# Fitting a minibinder to an SsgA family regulator

A binder at this site has to satisfy several kinds of chemistry at once. An exposed strand edge needs backbone hydrogen-bond partners, nonpolar side chains need cover, and charged residues border both. The target is a bacterial SsgA family sporulation and cell division regulator, and the binder is a 92-residue miniprotein. All structures and binding outcomes here come from computational prediction, not measurement.

Target sequence: MPFPHPDGDYAITTMYSVPDDAWYLELDLVAEQRNLLTAIVPDEDPAREPTVCFNPHARHLDVPYEVMRWFMDQVEEEVRTSRGWMRLRPELVEVIYRLRQEYLGVIDDDSFFHVLAEVRGAVPEADLPAVLEAAVGRRPDGTTVQGDRT

Starting binder: NLSGGVKIPSEEEAEEIAKKYPEIVEAVKDLLERFRRQYPEVKGVDVALGEMKDGRPMLMINNEEMINFAKNLLKRLIKEGKIKDAVIARVN

Here is the predicted structure of the unmutated complex.
Amino acid sequence: MPFPHPDGDYAITTMYSVPDDAWYLELDLVAEQRNLLTAIVPDEDPAREPTVCFNPHARHLDVPYEVMRWFMDQVEEEVRTSRGWMRLRPELVEVIYRLRQEYLGVIDDDSFFHVLAEVRGAVPEADLPAVLEAAVGRRPDGTTVQGDRT
Amino acid sequence: NLSGGVKIPSEEEAEEIAKKYPEIVEAVKDLLERFRRQYPEVKGVDVALGEMKDGRPMLMINNEEMINFAKNLLKRLIKEGKIKDAVIARVN
Repeated sequence: MPFPHPDGDYAITTMYSVPDDAWYLELDLVAEQRNLLTAIVPDEDPAREPTVCFNPHARHLDVPYEVMRWFMDQVEEEVRTSRGWMRLRPELVEVIYRLRQEYLGVIDDDSFFHVLAEVRGAVPEADLPAVLEAAVGRRPDGTTVQGDRT
Repeated sequence: NLSGGVKIPSEEEAEEIAKKYPEIVEAVKDLLERFRRQYPEVKGVDVALGEMKDGRPMLMINNEEMINFAKNLLKRLIKEGKIKDAVIARVN
């Protein structure tokens, strides 16, 4: 479902392309169901810069400054969230990435003990909470780190 | 490039799409069950399977953590050769 601007004339449609590994945020004019421009935010890859693709319409179109700022604020939020755990030290990022590929970010309690032992063998004890939270959503004692802000 | 908005399929349309992508259906059911077990306080999380106009399968997901898990699931299915392409639409 599109994310509407408060005035209702504009909305953002957000989609993730798996082969591109990137988020597409489309600014749409609601009444015409017309895409005006698209921001492309590479996922979890700070080496690729976000880009904006303008609709190749020949007609002049004015977008209110406040709407453009609102749209770009949403793009910036996507950039921020796509890079969260990747700001950790590279060796931690590699462990997190590998575990996220193996467990898809969700594990049962039986599997957690194997993950805990593996991480303890790979990272310093001081880094254990950050790695487990980012990789599988757990604290070192196995309890879930509950995301109440979604 | 992604023009042609998100559409919730009818029950009949959803059943036909599910027949095309049994690997996605099975994997999503498993992932959603595991998600609900790990996050029992999070209510109302739904995943629906649809299609883009160009025929690419599309998961419509209303929860950010579930979206992140589905990204990795679909990447795995593509890497294993079980599907060729997929899109995730953020809904609600």

The binder's third strand pairs with target T14, Y16 and V18. Its second and third helices meet the target loop around L104 and V106, and its N-terminal loop lies against target M15 and Y24. Every change is made in the binder and judged against the baseline, the best design so far.

## 1. Q38V/M52S/R76Y

Q38V/M52S/R76Y is predicted to be tolerated, and the starting design remains the baseline. In helix 2, valine keeps Q38's contact with target V106 but gives up its hydrogen bonds to the backbone of I107 and V136. Serine in strand 1 loses target M15, while tyrosine in helix 3 loses R76's hold on target Q101, E102 and L104. The contacts do not explain why these losses cost so little.

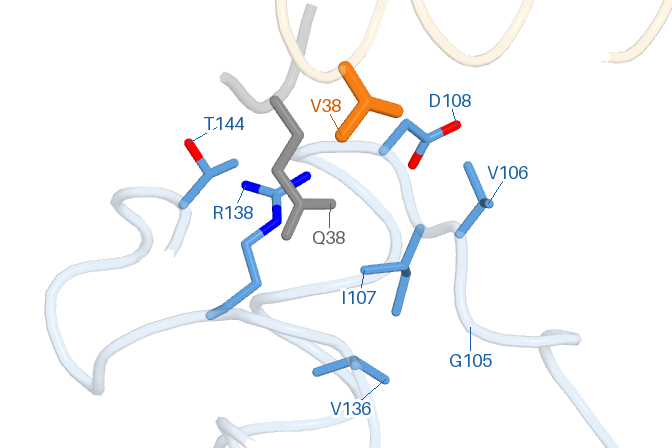
Binder change Q38V near target V106, I107 and V136, with the old side chain gray, the new one orange and target residues blue. Here and below, any dashes link polar atoms that lie close in one sampled model; only those that persist from model to model count as bonds in the text.

## 2. A89L

A89L is predicted to improve binding and enters the baseline. The alanine in strand 3 only grazes target T14 and M15, whereas leucine rests against M1 and M15. Flexible methionine side chains mould well around hydrocarbon, so the benefit probably comes from burying nonpolar surface that alanine is too short to cover.

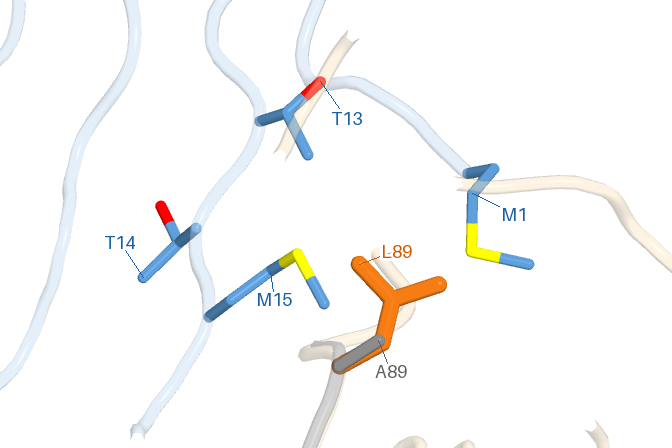
A89L beside target M1, T14 and M15.

## 3. N72L

The prediction for N72L is advantageous, so it is carried forward. In the current baseline, this helix 3 asparagine hardly reaches target R100 and L104. Leucine settles against both. Arginine has a hydrocarbon stem beneath its charged tip, and together with L104 this plausibly makes a better neighbour for leucine than for a polar amide.

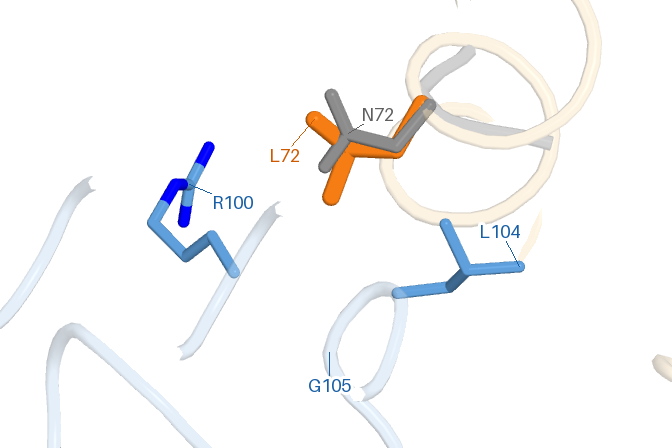
N72L beside target R100 and L104.

## 4. N1S

N1S is predicted to be harmless, and is not adopted. The terminal asparagine has no lasting contact with the target, and serine merely brushes D20 and Y24. Exchanging small polar residues at a loose chain end probably buries little.

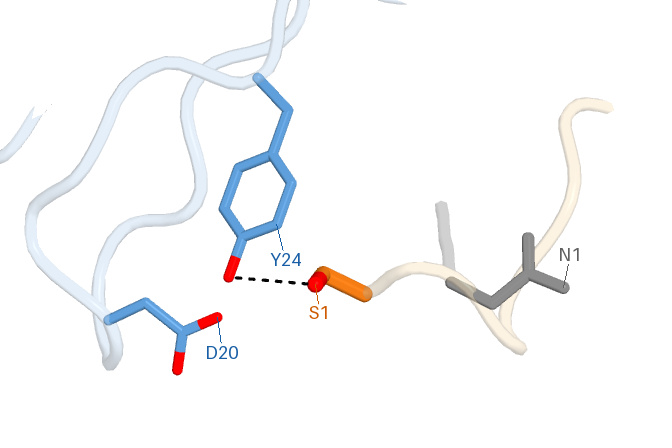
N1S near target D20 and Y24.

## 5. V91I

Predicted binding is essentially unchanged by V91I, so valine stays. Near the binder's C-terminus, isoleucine turns a glancing contact with target M1 into closer packing. Binder S3 also gains contact with target T13, but these additions bring no clear benefit.

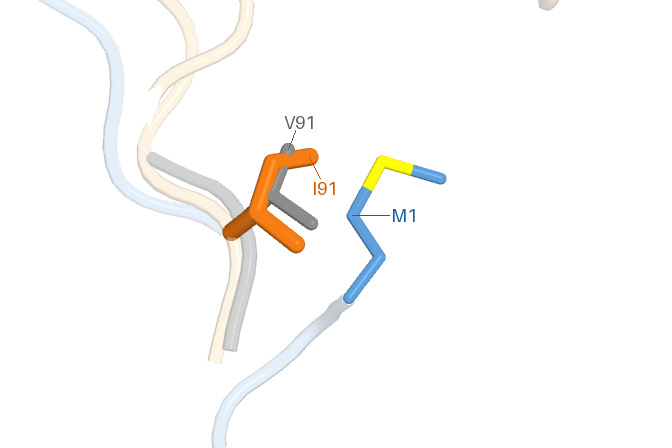
V91I beside target M1.

## 6. L73F

L73F is predicted to be tolerated, leaving the baseline as it is. Both side chains reach from helix 3 to target L104, while binder L31 loses its contact there. The larger ring may simply redistribute cover over a residue that is already well covered.

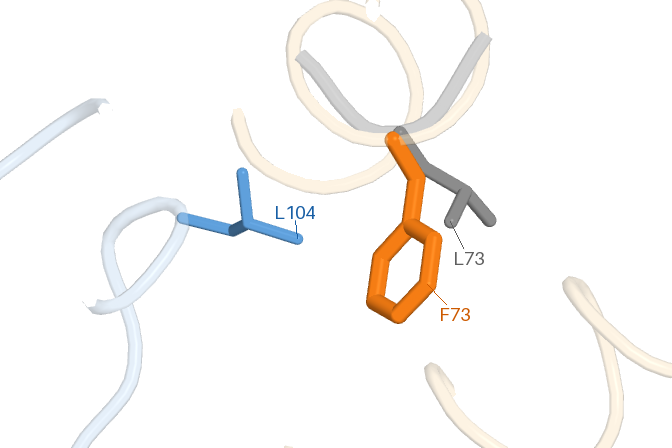
L73F beside target L104.

## 7. R90V

With R90V, the prediction is again harmless, and arginine is retained. Valine gives up the salt bridge to target E78 but preserves both packing and backbone hydrogen bonding with T14. Strand pairing uses main-chain atoms, and valine suits strands, which may explain why the charge is dispensable.

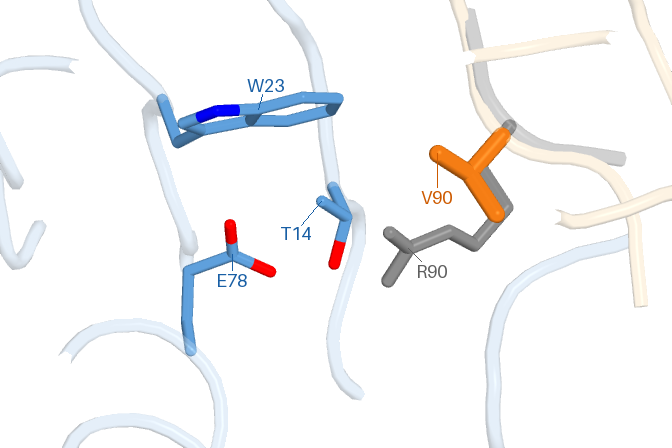
R90V near target T14, W23 and E78.

## 8. K19E/Q38K/R90K

K19E/Q38K/R90K is predicted to impair binding and is set aside. Position 19, in helix 1, makes no stable target contact in either form. K38 keeps target V106 and T144, but loses R138 and the hydrogen bonds to the I107 and V136 backbone. K90 stays paired with target T14 without bridging to E78.

Valine was tolerated at both 38 and 90, so lost polar bonds alone are a weak explanation. A positive charge near target R138 may be unfavourable, though no change is isolated here.

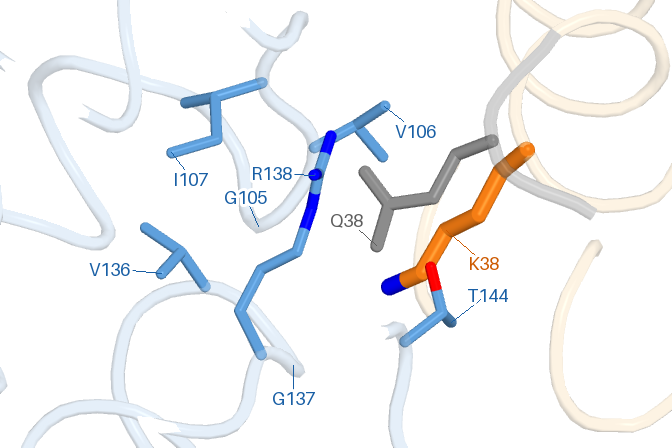
Q38K near target V106, I107, V136, R138 and T144.

## 9. S3T

S3T is predicted to make no real difference, and serine remains. In the N-terminal loop, threonine retains a side-chain hydrogen bond to target E26 and adds packing against M15 and Y24, but loses the backbone bond to E26. The gain and loss may offset each other.

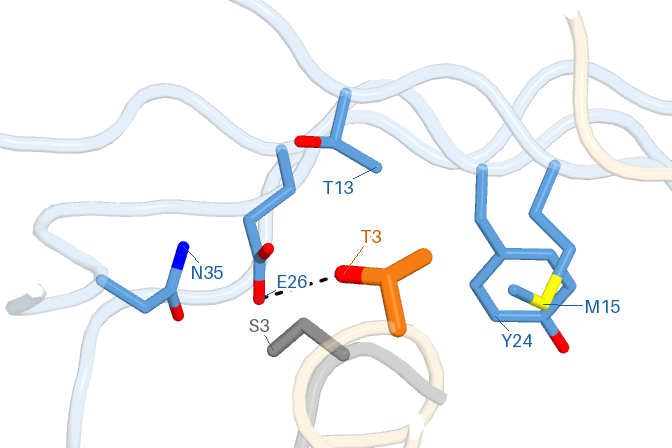
S3T among target M15, Y24 and E26.

## 10. L31H/K71I/I78M

The combination L31H/K71I/I78M is predicted to be tolerated, without displacing the baseline. Histidine in helix 2 still meets target L104. In helix 3, methionine keeps target V18 and adds P19, while I71 lies against Y16 and W23. Removing K71 sacrifices salt bridges to target D43 and E44 but also removes a positive charge near R100, plausibly an even trade. Elsewhere, binder R34 loses its hydrogen bond to the target Y103 backbone.

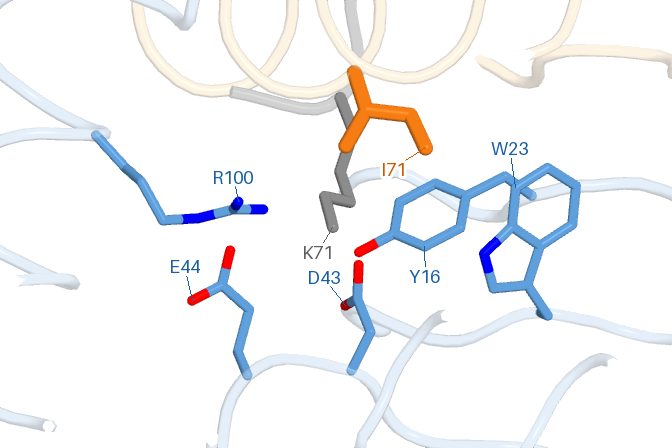
K71I among target Y16, W23, D43, E44 and R100.

## 11. E65H

E65H is predicted to be harmless and is not kept. The helix 3 glutamate only skims target R149, and histidine instead rests on T150. Both lie at the end of the target's tail, where mobility may limit the value of a contact.

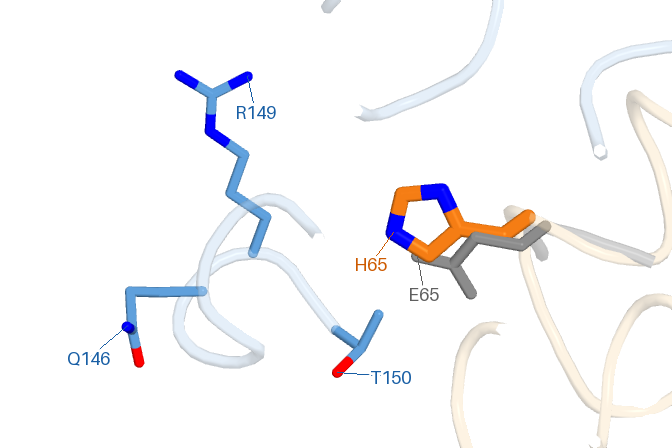
E65H near target R149 and T150.

## 12. F35L/I67V/L73V

F35L/I67V/L73V is predicted to be damaging, so the baseline holds. Each side chain shrinks yet keeps its partner: position 35 in helix 2 still grazes target V106, while 67 and 73 in helix 3 still meet W23 and L104. Binder L31 loses L104, but that also happened with the tolerated L73F. The contacts therefore explain little. Looser packing or valine's poor helix propensity could contribute, and no single change can be blamed.

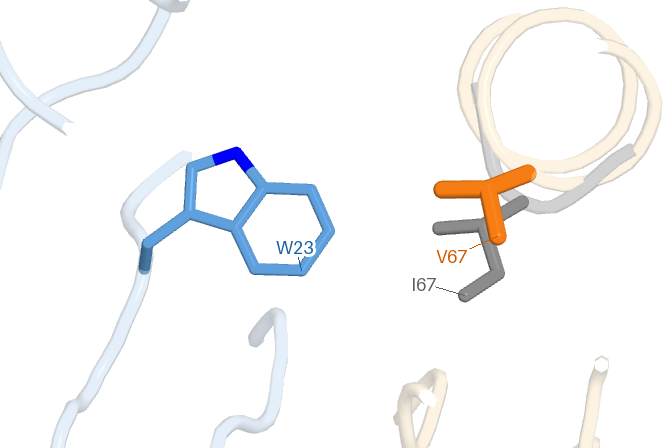
I67V beside target W23.

## 13. R34E

R34E is predicted to diminish binding and is discarded. Glutamate in helix 2 still touches target V106 but cannot donate arginine's hydrogen bond to the Y103 backbone. Nearby, binder Q38 loses target V136, R138 and T144. The Y103 bond also vanished harmlessly in trial 10, so charge probably matters too: glutamate brings negative charge toward backbone carbonyls and the acidic target D108.

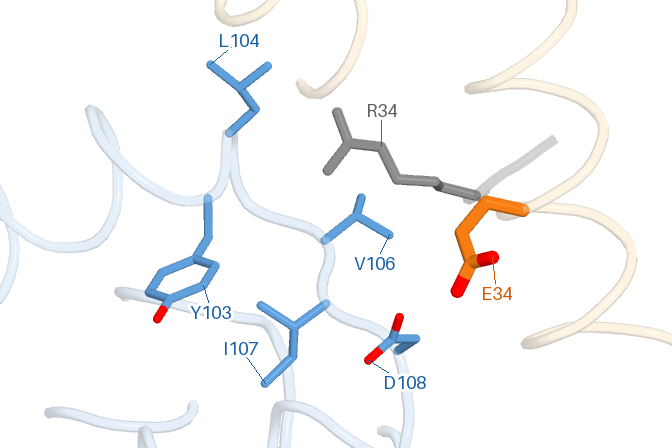
R34E near target Y103, V106 and D108.

## 14. N1S/M52L/F69M

N1S/M52L/F69M is predicted to boost binding, and all three changes join the baseline. S1 now touches target N35. L52 reaches from strand 1 to target M15, which M52 no longer contacts steadily. In helix 3, methionine covers target G105 and V106 as phenylalanine did. Binder L2 also gains a backbone hydrogen bond to target E26, and Q38 a hydrogen bond to R138.

N1S alone was neutral, which suggests a role for the nonpolar changes, but their separate contributions are unknown.

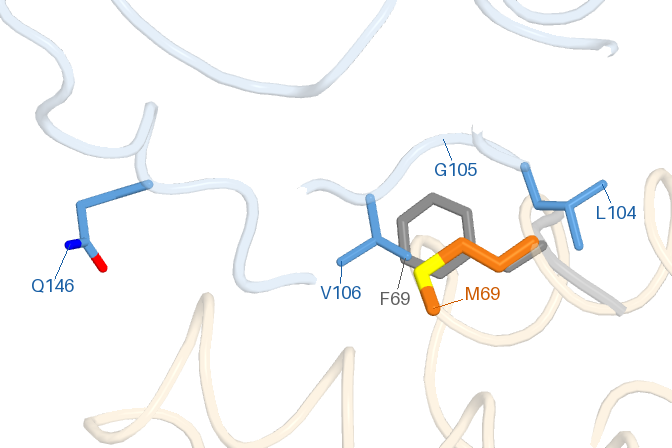
F69M beside target G105 and V106.

## 15. S1T

S1T is predicted to be tolerated, and serine is kept. Either terminal residue touches target N35, so the added methyl group appears to offer little. Binder V87 loses contact with target M15 without an evident cost.

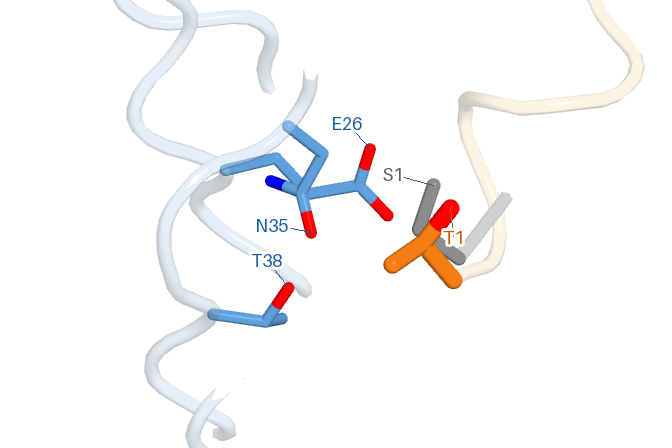
S1T near target E26 and N35.

## 16. S3M/R34I/K71E

For S3M/R34I/K71E the prediction is harmful, and the baseline stands. M3 lies against target M15, Y24 and E26 but drops serine's hydrogen bonds to E26. I34 contacts target V106 and I107, yet cannot bond to the Y103 and V106 backbone as arginine does. E71 loses the salt bridges to target D43 and E44 and puts like charge beside D43. Since neutral isoleucine was tolerated at 71, repulsion is a plausible contributor, though any of the three changes could matter.

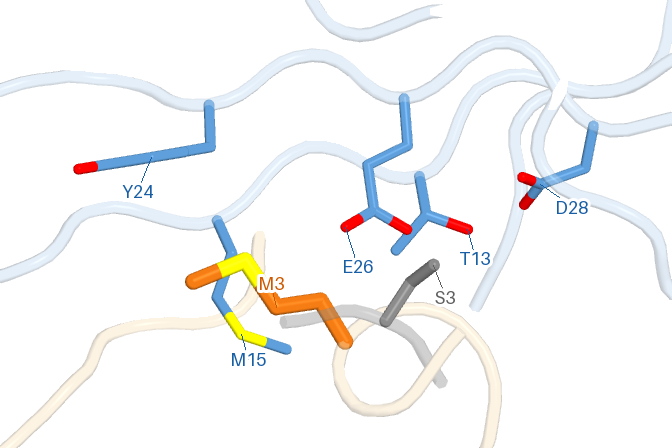
S3M among target T13, M15, Y24 and E26.

## What this target wants from a binder

The best design comes from trial 14. It carries N1S/M52L/F69M/N72L/A89L and is predicted to bind far better than the start, with a confidently modelled interface.

Final binder: SLSGGVKIPSEEEAEEIAKKYPEIVEAVKDLLERFRRQYPEVKGVDVALGELKDGRPMLMINNEEMINMAKLLLKRLIKEGKIKDAVILRVN

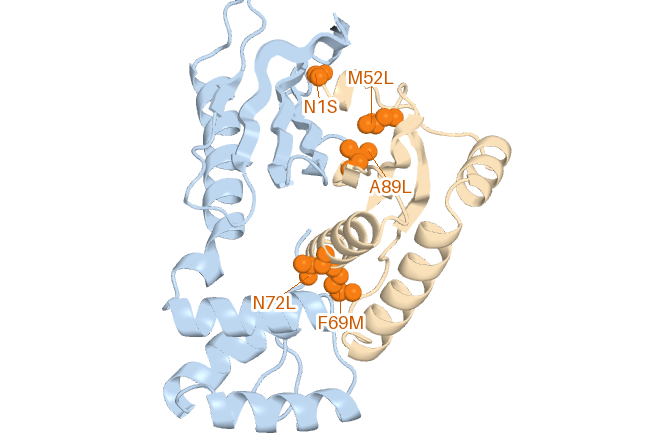
The whole final complex, with the target pale blue, the binder pale orange and side chains that differ from the start as orange spheres.

The predictions favor a paired strand flanked by nonpolar cover. Binder A86, I88 and R90 pair through their backbones with target V18, Y16 and T14, and position 90 does not need its charge. Leucine at 89 against target M15 and at 72 against R100 and L104 have the clearest support, each being helpful alone. L52 and M69 suit the same two patches, although their evidence is shared.

Around these patches, the predictions favor keeping arginine at 34 as a donor to the target backbone, a neutral residue such as glutamine at 38, and a small hydroxyl-bearing residue at 3 facing target E26. Position 71 accepts lysine or isoleucine. They argue against glutamate at 34 and, less certainly, against glutamate at 71, lysine at 38, or shrinking 35, 67 and 73 together. Extra contact at the binder's ends or along the target's tail brings little predicted benefit by itself.